Sequence changes in a nanobody against a Dabb family protein

The target was a Dabb family protein from Alphaproteobacteria.

Target sequence: MRASLLAGTLALASCAMSVQAEPDTEPHLTHNVFFELKDKDETAVQSLVDACYEYLAPHEGIVYFSAGPRHTDYKREVNDLNFDVALTIVFEDTAAQDAYQVTEPHLQFIEEFNENWASVRVFDSLAPSGSD

Starting nanobody, numbered sequentially rather than by an antibody scheme: QVQLQESGGGLVQPGGSLRLSCAASGFTFSVLASSWVRQAPGEGREWVSVIESESGSIYYVDSVKGRFTIARDNVKNTLYLLMDSLKSDDTAVYYCAKVVLTPNGIIKIYWGQGTQVTVSS

Folding the sequences together gives this model.
Amino acid sequence: MRASLLAGTLALASCAMSVQAEPDTEPHLTHNVFFELKDKDETAVQSLVDACYEYLAPHEGIVYFSAGPRHTDYKREVNDLNFDVALTIVFEDTAAQDAYQVTEPHLQFIEEFNENWASVRVFDSLAPSGSD
Amino acid sequence: QVQLQESGGGLVQPGGSLRLSCAASGFTFSVLASSWVRQAPGEGREWVSVIESESGSIYYVDSVKGRFTIARDNVKNTLYLLMDSLKSDDTAVYYCAKVVLTPNGIIKIYWGQGTQVTVSS
């Protein structure tokens, strides 16, 4: 039994090494969405922002979530002004985004709000998760 | 002109099976997701199943898991819903719905006309 503890210690060390396996090996997916609205009044803009938080923020696999109106004070030549609401979601991986796309809250969000969307531009990018 | 036409509905006994089809035509833009939505008399619409076009990720509402199967045939431009072990609670009008991205960057949902499914002894 005490000789088994030494063998168990080596097995525990092996298990400890395997427990260190890679919680952060997948790159994060940054999903940026820019909405241009048909009706741009303040109530419509705020309703879409609120809906982003109500319908979209509760999804699994989200590392970071932000939605808000365009900041109108920034008008440099490189600033794209052709949107009214921006949504940024960082998913822990592409599988989390793929699952998000088919959820009932996401589809209900589209169904309820799409009639006021003049355009939607989506930009998806991969970023290191910090465990390179 | 974009059209979605459902077929394959009908009257069936409990425990029976049906295969719904949705033929799509006139789409000149990207389909992001394809789905089946049902509406029973006096009730709201319920998303039954969804398939995302790019990843192939699939959703089913809990009440149909293990009984219904969504499938697509991209060559025939047809979406299917295979319904097995049908129950009276599955009685509804079934709609095909597609989420699309138009060339202008507009997201829209297109709806078919619906096909009636009635499960009755």
């Amino acid at each position: 039994m005490r000789a088994s503890l030494l063998a168990g210690t080596l097995a525990l060390a092996s298990c400890a090494m395997s427990v260190q396996a890679e919680p952060d090996t997948e790159p994060h997916l940054t999903h940026n969405v820019f909405f241009e609205l048909k009706d741009k009044d303040e109530t419509a803009v705020q309703s879409l922002v609120d809906a982003c938080y109500e319908y979209l923020a509760p999804h699994e696999g989200i590392v970071y979530f932000s939605a808000g109106p365009r900041h109108t004070d920034y008008k440099r030549e490189v600033n794209d002004l052709n949107f009214d609401v921006a949504l940024t979601i960082v998913f822990e991986d592409t599988a989390a985004q793929d699952a998000y796309q088919v959820t009932e809250p996401h589809l209900q969000f589209i169904e309820e709000f799409n009639e006021n969307w003049a355009s939607v531009r989506v930009f998806d990018s991969l970023a290191p998760s910090g465990s390179d | 002109q974009v059209q979605l036409q459902e077929s394959g509905g009908g009257l069936v006994q409990p425990g029976g099976s049906l295969r719904l089809s949705c033929a799509a035509s006139g789409f000149t833009f990207s389909v992001l997701a394809s789905s089946w939505v049902r509406q029973a008399p006096g009730e709201g619409r319920e998303w039954v199943s969804v398939i995302e076009s790019e990843s192939g990720s699939i959703y089913y509402v809990d009440s149909v898991k293990g009984r219904f199967t969504i499938a697509r045939d991209n060559v025939k431009n047809t979406l299917y819903l295979l319904m097995d072990s049908l129950k009276s609670d599955d009685t509804a009008v079934y709609y095909c719905a597609k989420v699309v991205l138009t060339p202008n960057g507009i997201i829209k949902i297109y709806w078919g006309q619906g096909t009636q499914v009635t499960v009755s002894s």

All structures and effects described here were computed, and none was confirmed by experiment.

The first variant made the change E52D in the binder's CDR2. Glu52 had no assignable contacts, because the starting nanobody could not be placed reliably on the target. The variant was predicted to bind more tightly and became the parent sequence, the one on which further changes were made. Asp52 only grazed target Gln101 and Val102. A shorter side chain with the same charge may have fitted more easily there, though such light contacts explained little.

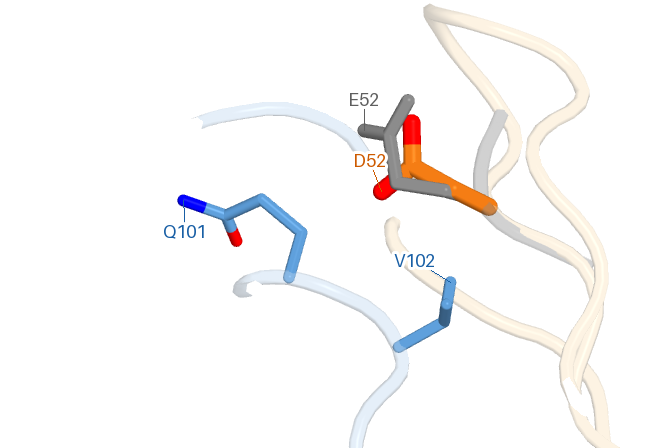
E52D beside target Gln101 and Val102, with the old side chain in gray, the new one in orange and target residues in blue. Dashes in these pictures mark polar contacts in a single prediction; the text goes by what most predictions agree on, which may be fewer bonds.

V100T changed Val100 in CDR3, which had no consistent contact with the target. The change was computed to be favorable and was kept. Thr100, similar in shape but more polar, also lacked a steady partner, so the contacts did not explain the gain.

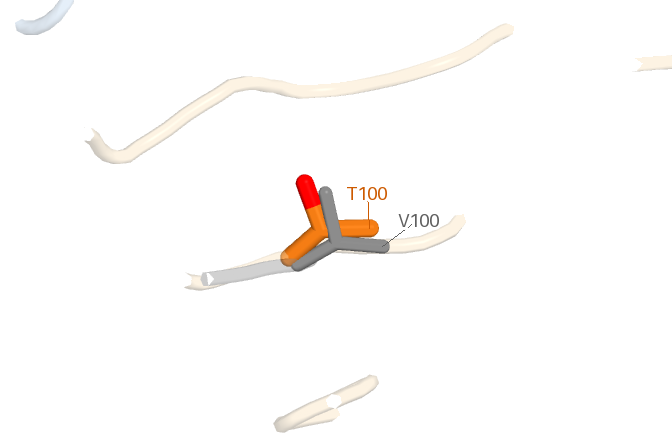
V100T, with no target residue near enough to draw.

S57K replaced the CDR2 residue Ser57, which rested against target Asp98 and Val102. Predicted binding was about the same, and the parent sequence stood. Lys57 kept both contacts and also reached target Ala99, but it showed no salt bridge to Asp98, which may be why the added charge brought nothing.

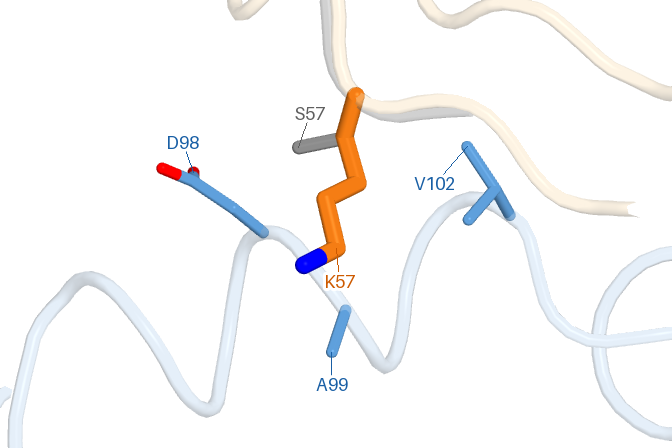
S57K with target Asp98, Ala99 and Val102.

In the same loop, S55N altered Ser55, which also lay against target Asp98. This variant was predicted to bind more weakly and was dropped. Asn55 preserved the contact and even added a hydrogen bond to Asp98. That bond may not have repaid the cost of fitting a larger amide and stripping water from it.

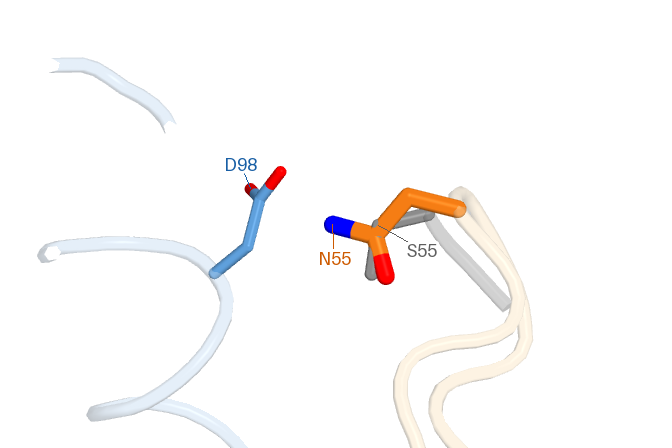
S55N with target Asp98.

The next variant combined A33T and S57A. Ala33 in CDR1 had no regular target partner, while Ser57 met target Asp98 and Val102. The pair was computed to be favorable, and both changes entered the parent sequence. Thr33 brushed target Gln101 and Leu107, and Ala57 held serine's contacts without a hydroxyl. Either the extra reach at 33 or a less polar neighbor for Val102 could have helped, but neither change was tested alone.

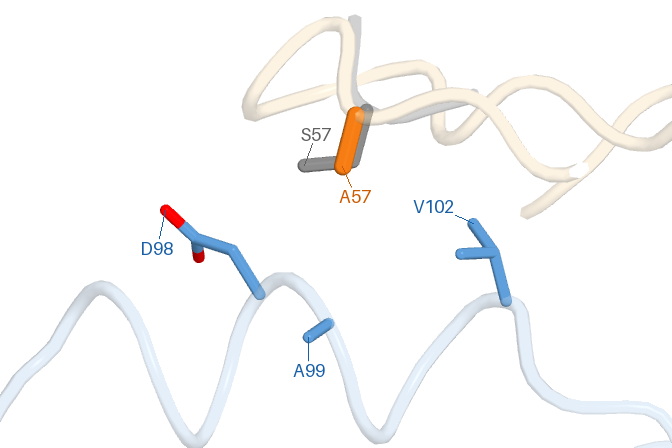
S57A with target Asp98, Ala99 and Val102.

V50A was paired with G105S. Val50 in CDR2 sat against target Val102 and Leu107, and Gly105 in CDR3 formed a backbone-to-backbone hydrogen bond with target Val120. The computed effect was neutral, and neither change was kept. Ser105 retained the bond, which requires no side chain. Ala50 lost Leu107 and binder Ala57 lost Val102, while binder Thr33 settled against Leu107, perhaps offsetting those losses.

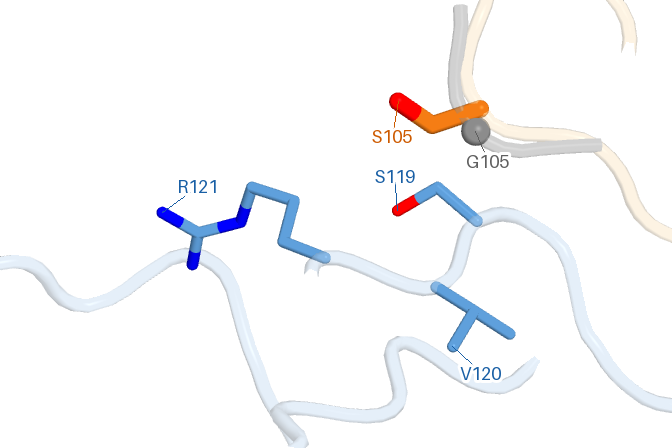
G105S with target Ser119, Val120 and Arg121.

G105S was then combined with T33N. In the parent sequence, Thr33 lightly touched target Gln101 and Leu107, and Gly105 made its backbone bond to target Val120. Binding was predicted to be weaker, so the pair was set aside. Asn33 kept the same faint contacts, and Ser105 kept the bond while leaning on target Ser119. Binder Trp47 and Ile109 also gained contacts with target Glu111 and Asn114, respectively. These additions did not account for the loss, and they showed that a variant could touch more of the target yet fare worse.

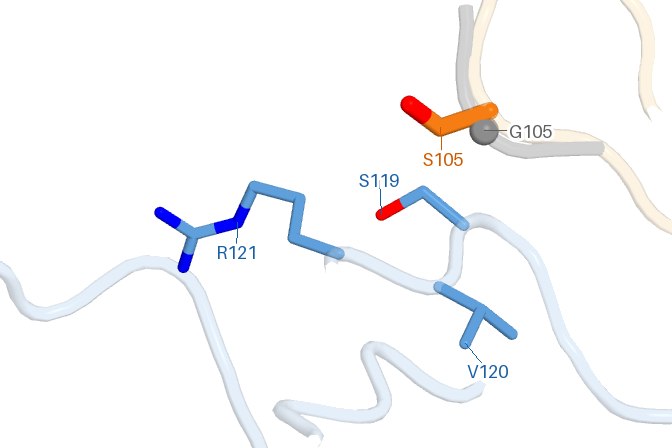
G105S in this variant, with target Ser119, Val120 and Arg121.

V50P and S55F changed two CDR2 residues: Val50, which lay against target Val102 and Leu107, and Ser55, next to target Asp98. The combination was computed to be strongly unfavorable and was discarded. No reliable binding arrangement emerged. Proline may have distorted the strand around position 50, or phenylalanine may have been too bulky and nonpolar beside Asp98.

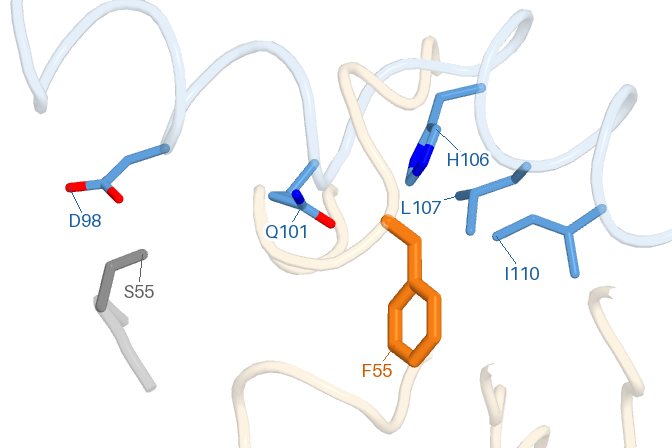
S55F, with the variant overlaid on the parent's pose and target Asp98, Gln101, His106, Leu107 and Ile110 drawn.

Another variant carried S55Y and I107V. Ser55 contacted target Asp98, and Ile107 in CDR3 nestled against target Trp117 and Val120. It was predicted to bind more weakly, leaving the parent sequence in place. Tyr55 only skimmed Asp98, while binder Val107 kept both partners with a smaller side chain. A poor fit for the ring would agree with the other enlargements at 55, although thinner hydrophobic packing at 107 could also have contributed.

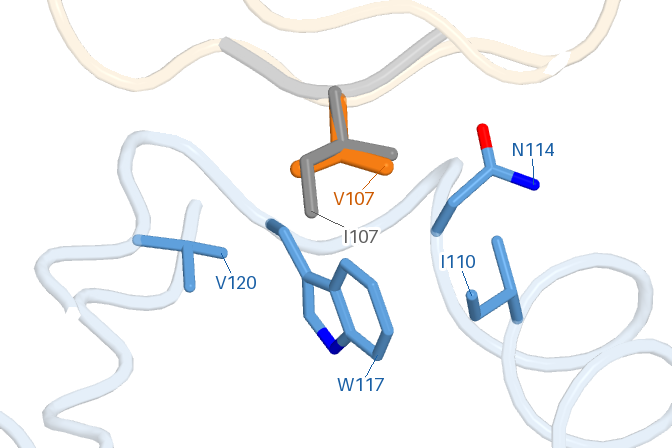
I107V with target Ile110, Asn114, Trp117 and Val120.

L101M and N104E were made together in CDR3, where Leu101 grazed target Val120 and Asn104 grazed target Ser119. The variant was predicted to bind more tightly and became the parent sequence. Met101 and Glu104 made the same marginal contacts as their predecessors, so the gain had no visible explanation and could not be assigned to either change.

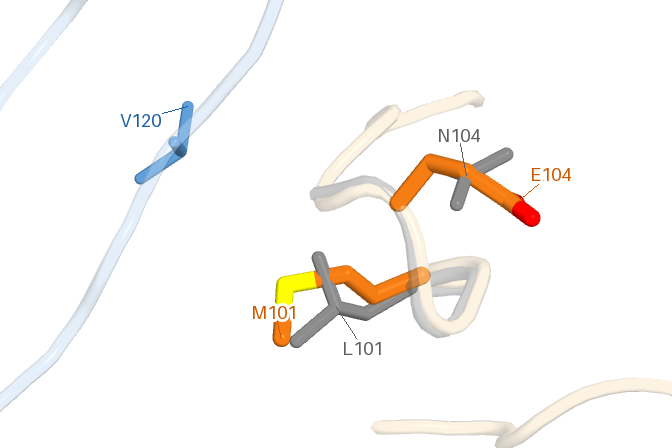
L101M and N104E with target Val120.

P103A replaced Pro103, a CDR3 residue without a lasting target contact. Predicted binding was essentially unchanged, and proline stayed. Ala103 found no partner either, suggesting that the interface depended little on this side chain or on proline's rigidity.

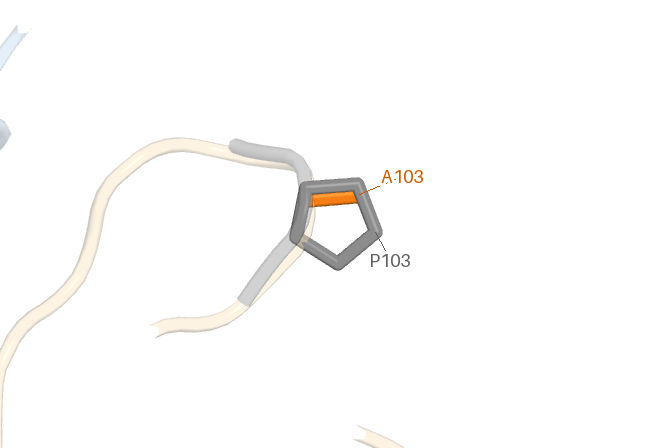
P103A, with no target residue within drawing range.

E104T and K108Y altered two charged CDR3 residues. Glu104 just reached target Ser119, and Lys108 just reached target Asn114. This variant was predicted to bind far more weakly and was not kept. It could not be placed on the target with confidence. The slight original contacts did not explain so large an effect, but removing both charges or adding a ring beside binder Ile107 might have reshaped the loop.

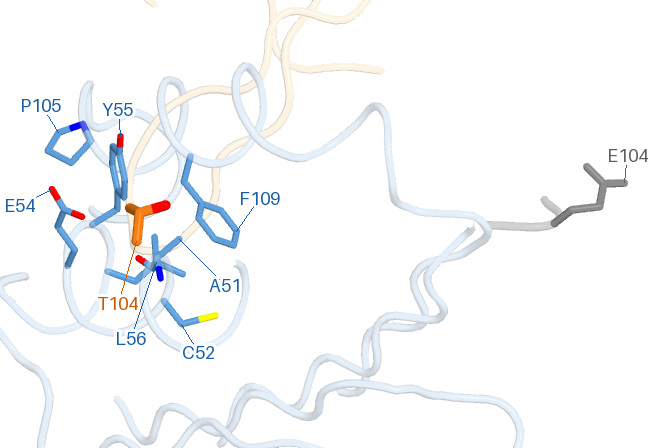
E104T, with the variant overlaid on the parent's pose and target residues including Glu54, Tyr55, Pro105 and Phe109 drawn.

V31I was combined with K108R. Val31 in CDR1 had no stable target contact, and Lys108 lay at the edge of target Asn114. The pair was computed to be neutral, and the parent sequence was retained. Ile31 still had no steady partner and Arg108 still only brushed Asn114, as might be expected of conservative changes at the periphery.

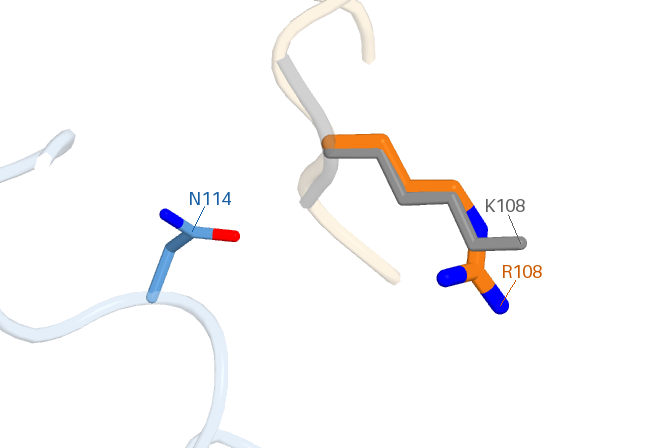
K108R with target Asn114.

V50W and I107H replaced Val50, which contacted target Val102 and Leu107, and binder Ile107, which contacted target Trp117 and Val120. Much weaker binding was predicted, and both changes were rejected. The modelled complex had no dependable arrangement. Tryptophan may have crowded one hydrophobic patch, and the more polar histidine may have suited the other poorly, but their effects could not be separated.

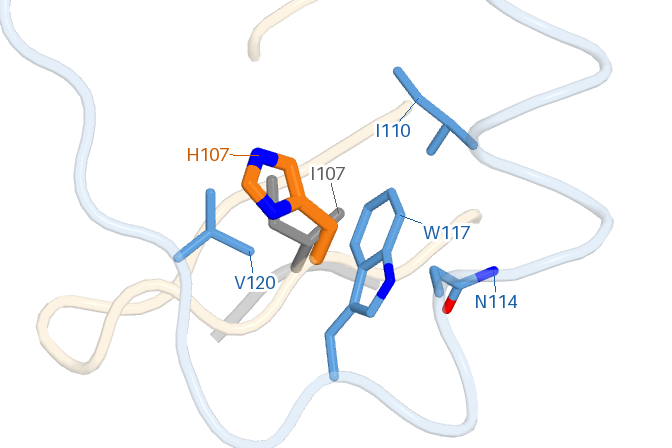
I107H, with the variant overlaid on the parent's pose and target Ile110, Asn114, Trp117 and Val120 drawn.

I58L changed Ile58 in CDR2, which made glancing contact with target Val102. Predicted binding stayed about level, so isoleucine remained. Leu58 touched Val102 just as lightly, probably too lightly for the branching of the side chain to matter.

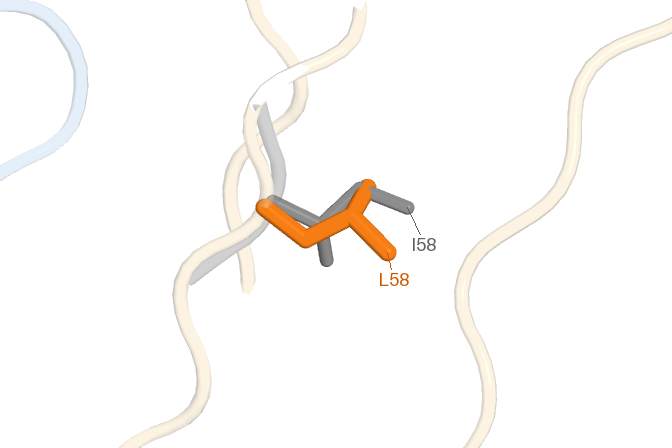
I58L, with no target residue close enough to show.

The best design overall carried A33T, E52D, S57A, V100T, L101M and N104E. It was predicted to bind far more tightly than the starting nanobody, and its interface was modelled with confidence.

Final sequence: QVQLQESGGGLVQPGGSLRLSCAASGFTFSVLTSSWVRQAPGEGREWVSVIDSESGAIYYVDSVKGRFTIARDNVKNTLYLLMDSLKSDDTAVYYCAKVTMTPEGIIKIYWGQGTQVTVSS

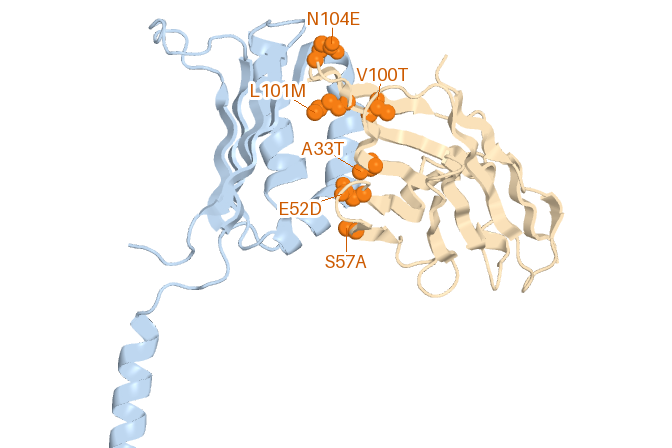
The whole final complex, with the target in pale blue, the binder in pale orange and side chains that differ from the start as orange spheres.

Against this target, the predictions favored hydrophobic side chains laid over a largely helical surface. Binder Val50 covered target Val102 and Leu107, and binder Tyr59 also met Val102. In CDR3, Ile107 lay on target Trp117 and Val120, Ile109 lay on target Ile110 and Glu111, and the Gly105 backbone bonded to that of target Val120. The framework contributed too: Trp47 spanned target Glu104, Leu107, Gln108 and Glu111, and Arg45 formed a salt bridge with Glu111. Binder positions 45, 47, 59 and 109 were never varied, so their roles rested on the modelled structure alone.

The predictions also favored small binder residues near target Asp98, namely Ser55 and Ala57, although lysine was tolerated at 57. Asp52 and Thr100 were each preferred despite little or no contact, whereas Thr33 with Ala57, and Met101 with Glu104, were supported only as pairs. The computed results argued against enlarging Ser55, even to gain a hydrogen bond. With less certainty, because the changes came in pairs, they also argued against asparagine at 33, proline or tryptophan at 50, valine or histidine at 107, and threonine at 104 together with tyrosine at 108.